Researcher: The target is a putative N-acetyltransferase from Rubrivivax.

Target sequence: MTQHTPPALEVRPARPEDRALVEAMMVPYLRGFGAEAPYPGLERYGSDARCTALLLWLDGAAGGFALLEQVDAGTTELVEFYVAAQHRHQGCGRRAAEAVFALRPGRWRVGVRQDNGPALVFWRAVLAGKPGLTVREHARPPAWIYEFDASF

Starting minibinder: MLTESEKDEEKAKRAVKQLKKWAEGKLPPELVEKVVSTKDPRELLKAAEEFLEWIRGPEGEQYDYKILKRVAGILEDLIKLLKRMIKREEEKQ

Modeller: All structures and binding outcomes here are computed predictions, and none has been measured.

Researcher: Is my colleague right that Y65A binds more poorly than the starting design?

Modeller: Yes, binding is predicted to weaken. Y65, in the binder's fifth helix, hydrogen-bonds to target E77 and lies against target R140 and I145. Alanine has neither the hydroxyl nor the ring to span these strand residues, which may be why the variant has no reliable placement.

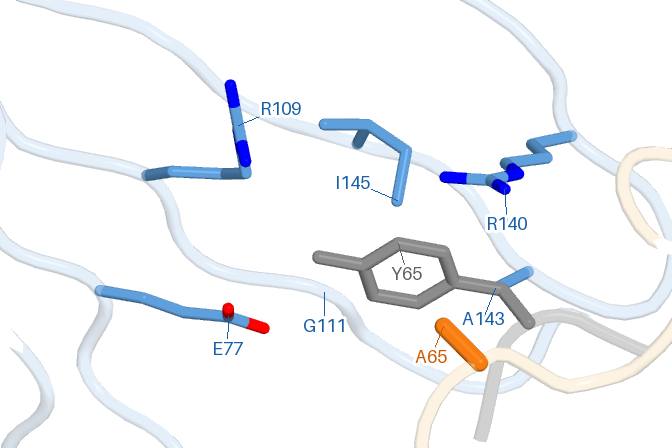
Y65A near target E77, R140 and I145, with the old side chain gray, the new one orange and target residues blue. The close-ups each come from a single predicted structure, whose polar contacts are dashed; the text counts only contacts that most of the models share.

Researcher: Does K11R+Y65R+G73D+E76M reduce affinity?

Modeller: No, predicted affinity is about the same, though the pose is uncertain. The variant gives up Y65 and binder E76, which forms salt bridges with target R44 and R50 but sits near the acidic D48 and E69. Binder K11 and G73 had little or no contact. Losses and gains may cancel, but the contacts cannot show that. We keep the starting design.

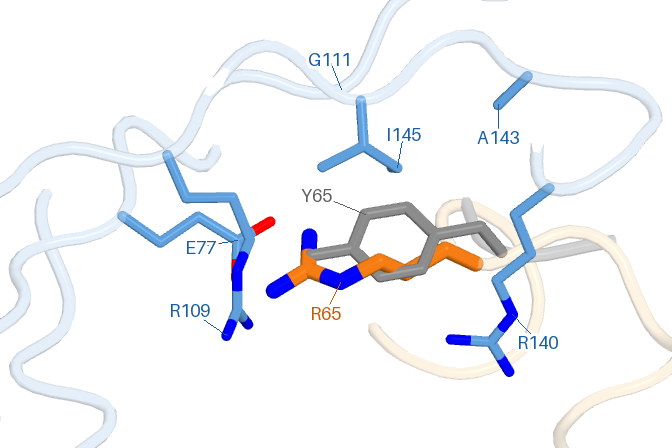
Y65R laid onto the earlier pose, near target E77, R140 and I145.

Researcher: Any binding penalty from K69D+R70F?

Modeller: Yes, a predicted penalty, and no dependable pose. Both positions are in the fifth helix, where K69 pairs with target E69 and E77, and R70 with target E80. Removing both positive charges and facing that acidic patch with aspartate plausibly hurts, although the two effects cannot be separated.

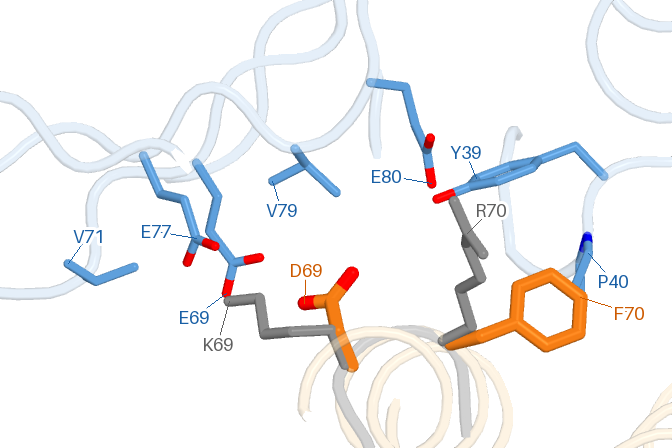
K69D+R70F laid onto the earlier pose, near target E69, E77 and E80.

Researcher: Does K66F retain, exceed or fall short of the starting design's binding?

Modeller: It far exceeds it in the prediction. Binder K66 touched only target G111, hydrogen-bonding to its backbone. Phenylalanine gives up that bond but nestles against target G111, V112, R113, P142 and A143. Burying a ring on this strand and loop surface is probably worth more than the lysine's polar contact. This becomes the working design.

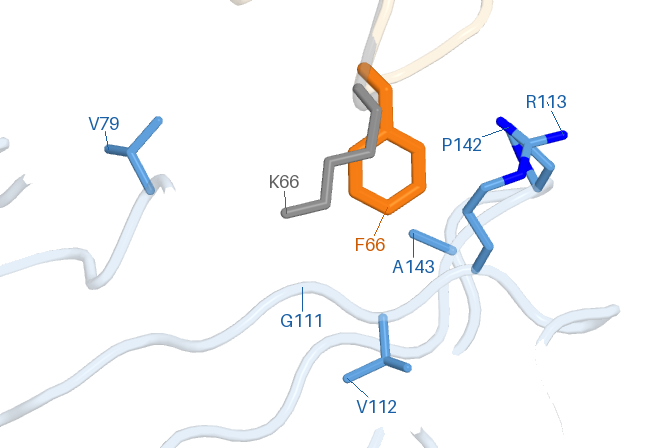
K66F among target G111, V112, R113, P142 and A143.

Researcher: Does D64M+K80L make the association less stable?

Modeller: Yes, far less stable in the model, with no convincing pose. D64, in the binder loop before the fifth helix, rests against target P142, while binder K80 hydrogen-bonds to target S47. Both become hydrophobic. Aspartate often caps the start of a helix, so its loss might unsettle the neighbouring Y65 and F66, but that is conjecture.

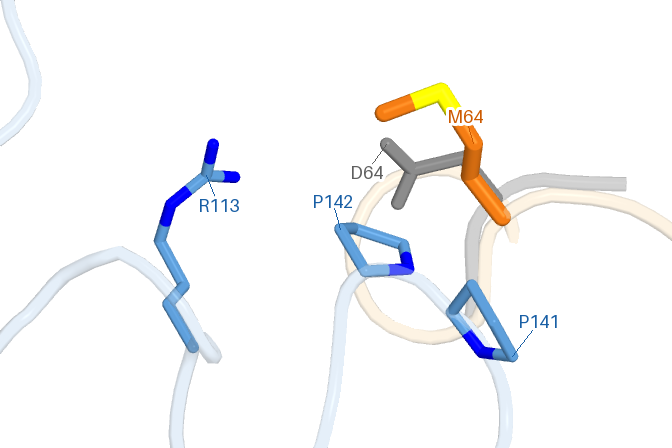
D64M beside target R113, P141 and P142.

Researcher: My colleague expects Q18W+D64R to bind more poorly than the working design. Do you agree?

Modeller: Yes, predicted binding is much poorer, and the placement is unresolved. Q18, in the binder's first helix, hydrogen-bonds to the backbone of target P38 and touches P40. Bulky tryptophan may not reproduce that geometry, and arginine at binder position 64 brings positive charge near target R113. Either could be responsible.

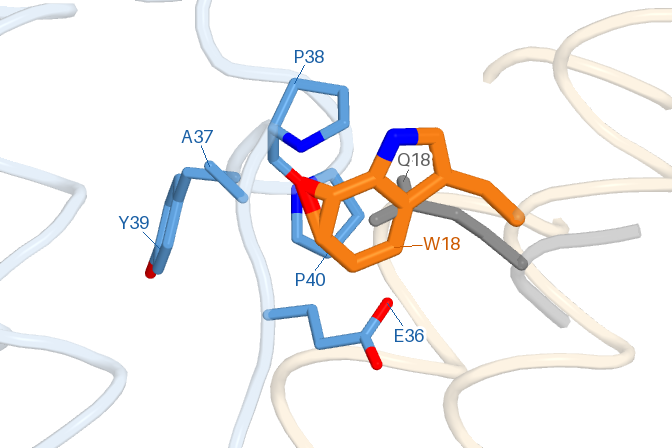
Q18W beside target P38, Y39 and P40.

Researcher: Does Q18D+K21D+F66R+R70W lower affinity?

Modeller: Yes, it sharply lowers predicted affinity, leaving no trustworthy pose. The binder loses the F66 ring, Q18's amide and R70's salt bridge to target E80, while position 21 turns acidic near target E36. Losing the ring is a likely contributor, but no substitution can be judged individually here.

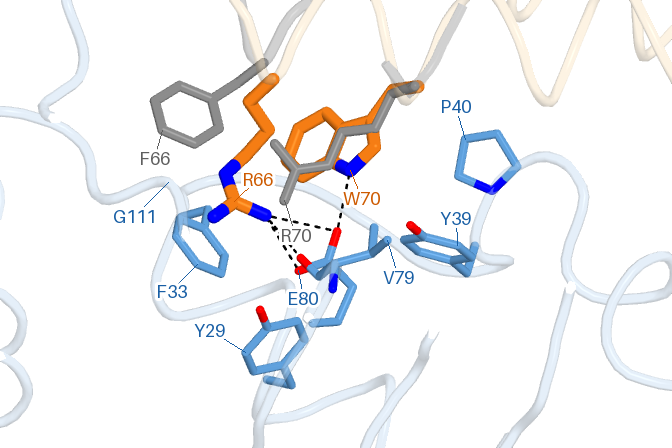
F66R and R70W near target Y39, P40, E80 and G111.

Researcher: Is there a penalty for Q18P+E61F?

Modeller: Yes, a large one is predicted. Proline still touches target P40 but loses the hydrogen bond to P38, and it may distort the binder's first helix. In the fourth helix, F61 contacts target R140 much as glutamate did, adding a backbone hydrogen bond. That bond and a new salt bridge from binder R14 to target E43 apparently do not compensate.

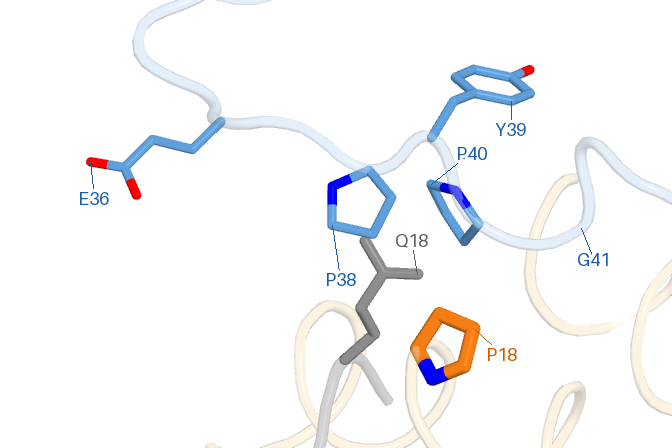
Q18P beside target P38 and P40.

Researcher: How does F66Y+R70E+D77E+K80V compare with the working design?

Modeller: It falls far short in predicted binding, and its position is uncertain. Binder R70's salt bridge to target E80 gives way to a likely repulsion, and tyrosine adds a hydroxyl where F66 fits closely. The binder's contacts from D77 to the target E43 and R44 backbone, and from K80 to S47, are also at stake, so the cause remains open.

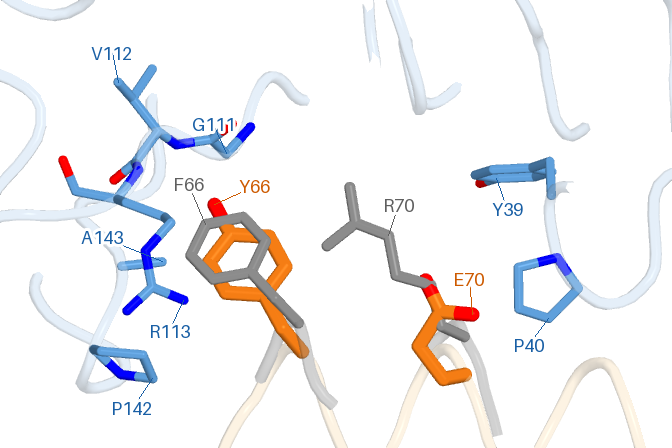
F66Y and R70E near target Y39, P40, G111 and P142.

Researcher: Does K80M alone destabilize the association?

Modeller: No, computed stability is about the same. Methionine loses the hydrogen bond to target S47 and only grazes E43 and S47, while binder K11 gains a salt bridge to E43. The lysine's bond seems dispensable, so its loss alone is unlikely to explain the earlier declines. The working design is unchanged.

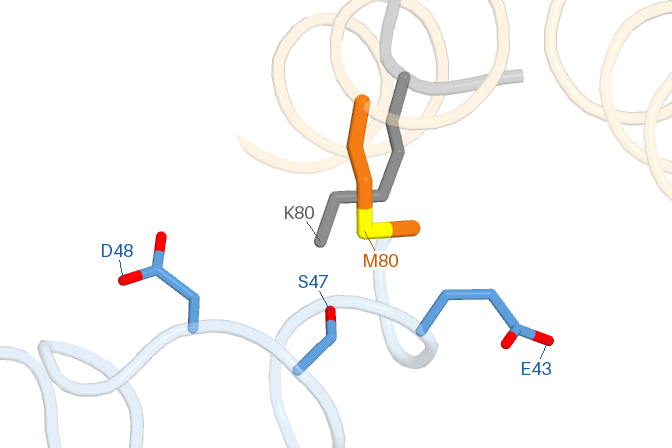
K80M near target E43, S47 and D48.

Researcher: Would my colleague be right that R70Y+G73A+D77E+K80M binds more poorly?

Modeller: No, it is predicted to bind more strongly. Binder Y70 lies against target Y39 and P40 and hydrogen-bonds to E80, keeping a polar link while adding a ring. The longer binder E77 bonds to the backbone of target L42 and E43, M80 settles against E43 and S47, and A73 brushes the surface and may steady the helix. Since K80M alone was neutral, the gain probably involves the others. All four enter the working design.

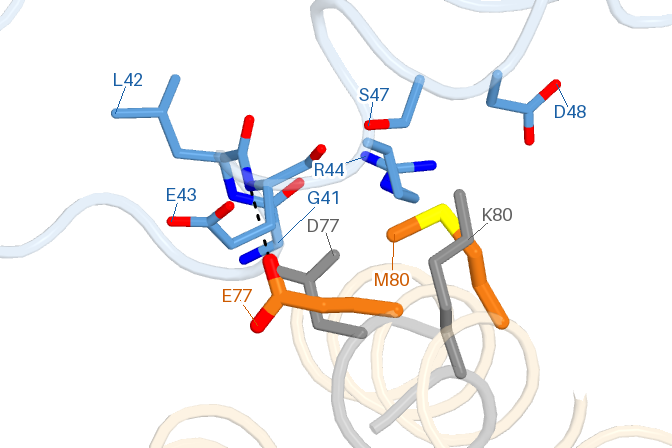
D77E and K80M along target G41, L42, E43 and S47.

Researcher: Does W22Y+Y70W cost affinity?

Modeller: No, it raises predicted affinity. Binder W70 keeps the contacts with target Y39 and P40 and the hydrogen bond to E80, and its larger ring also reaches L30 and A35. Y22, in the first helix, touches target P40 as tryptophan did. The broader coverage at 70 is the likelier cause, though it is not isolated. Both are carried forward.

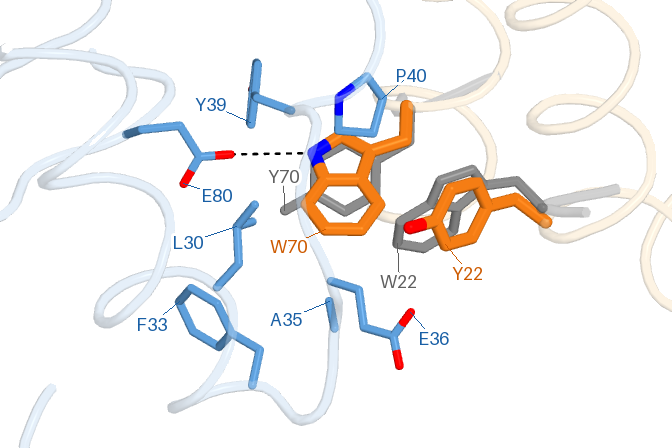
W22Y+Y70W around target L30, A35, Y39, P40 and E80.

Researcher: Any penalty from Y65T?

Modeller: Yes, the model shows a penalty. Threonine hydrogen-bonds to target R140, but the contacts with target E77, A143 and I145 disappear, along with a backbone bond to P141. As with alanine, a short side chain seems unable to bridge this site.

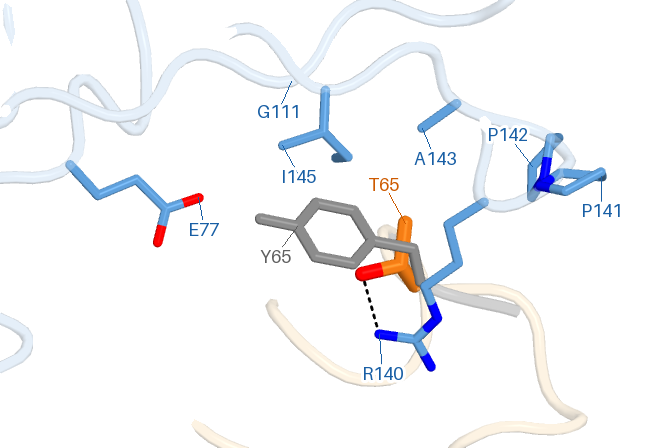
Y65T near target E77, R140, A143 and I145.

Researcher: Does Y22V+I74Y match, exceed or fall short of the working design?

Modeller: It is predicted to fall well short. Both binder positions flank target P40. Valine loses steady contact, while Y74 touches the same proline as isoleucine did. Hydrogen bonds from binder Q18 to target P38 and binder G60 to target R140 also vanish, suggesting that the altered bulk shifts the binder.

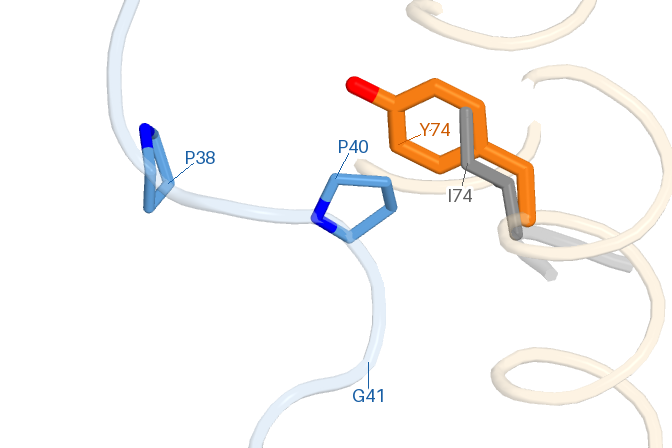
I74Y beside target P38, P40 and G41.

Researcher: Does F66R+K69Y loosen the association?

Modeller: Yes, greatly, according to the prediction. Binder R66 leaves the phenylalanine's site to pair with target E80, and W70 loses its bond to that residue. Binder Y69 hydrogen-bonds to target E69 and touches V79, but the salt bridge to target E77 is gone. These new contacts appear to be poor replacements.

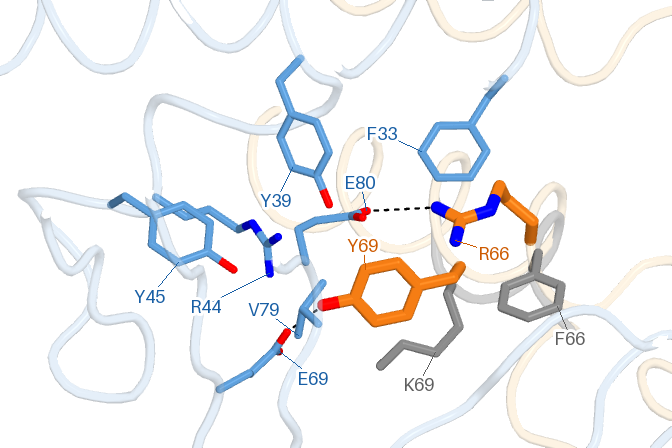
F66R+K69Y near target E69, V79 and E80.

Researcher: My colleague thinks Q18L+E77D binds more poorly. What is your view?

Modeller: Your colleague agrees with the prediction, which is much weaker binding. Leucine touches target P38 but cannot hydrogen-bond to its backbone. Binder D77 shifts its backbone bonds to target E43 and R44 and gains a salt bridge with R44. Because aspartate remains well connected, I suspect Q18L, though the pair does not prove it.

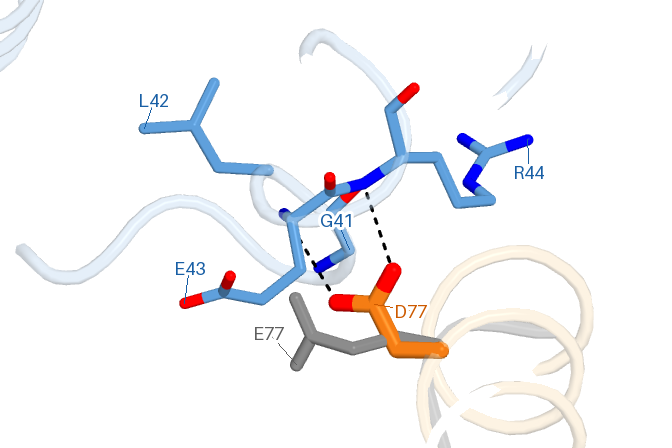
E77D beside target G41, L42, E43 and R44.

Researcher: Which design is best overall?

Modeller: The one carrying W22Y+K66F+R70W+G73A+D77E+K80M, which has a confident modelled interface and far stronger predicted binding than the start.

Final sequence: MLTESEKDEEKAKRAVKQLKKYAEGKLPPELVEKVVSTKDPRELLKAAEEFLEWIRGPEGEQYDYFILKWVAAILEELIMLLKRMIKREEEKQ

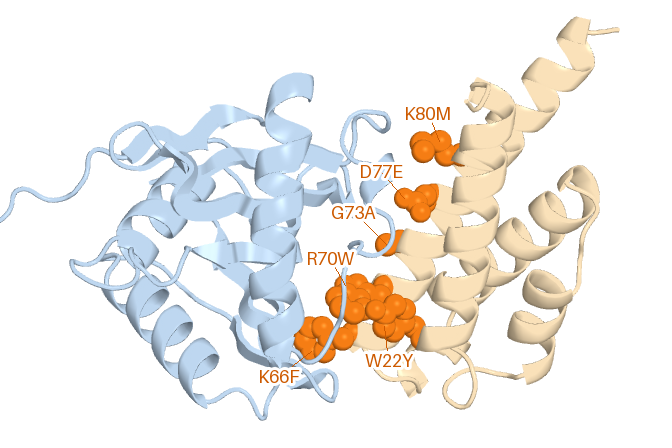
The final complex, with the target pale blue, the binder pale orange and side chains that differ from the start as orange spheres.

Researcher: What does this target want from a binder?

Modeller: The predictions favor aromatic side chains along the fifth helix. The clearest case is F66, against target G111 to R113, P142 and A143. Y65 spans target E77 and I145, and W70 covers target L30, A35, Y39 and P40 while bonding to E80.

With less certainty, since these changed only in combinations, they favor binder K69 facing target E77, Y22 and I74 around target P40, Q18 and binder E77 bonding to target backbone, and D64 beside target P142. Binder position 80 accepts lysine or methionine.

They disfavor short side chains at 65. Variants with arginine at 66, acids at 69 or 70, or replacements for Q18 or D64 also fare worse, although always alongside other substitutions.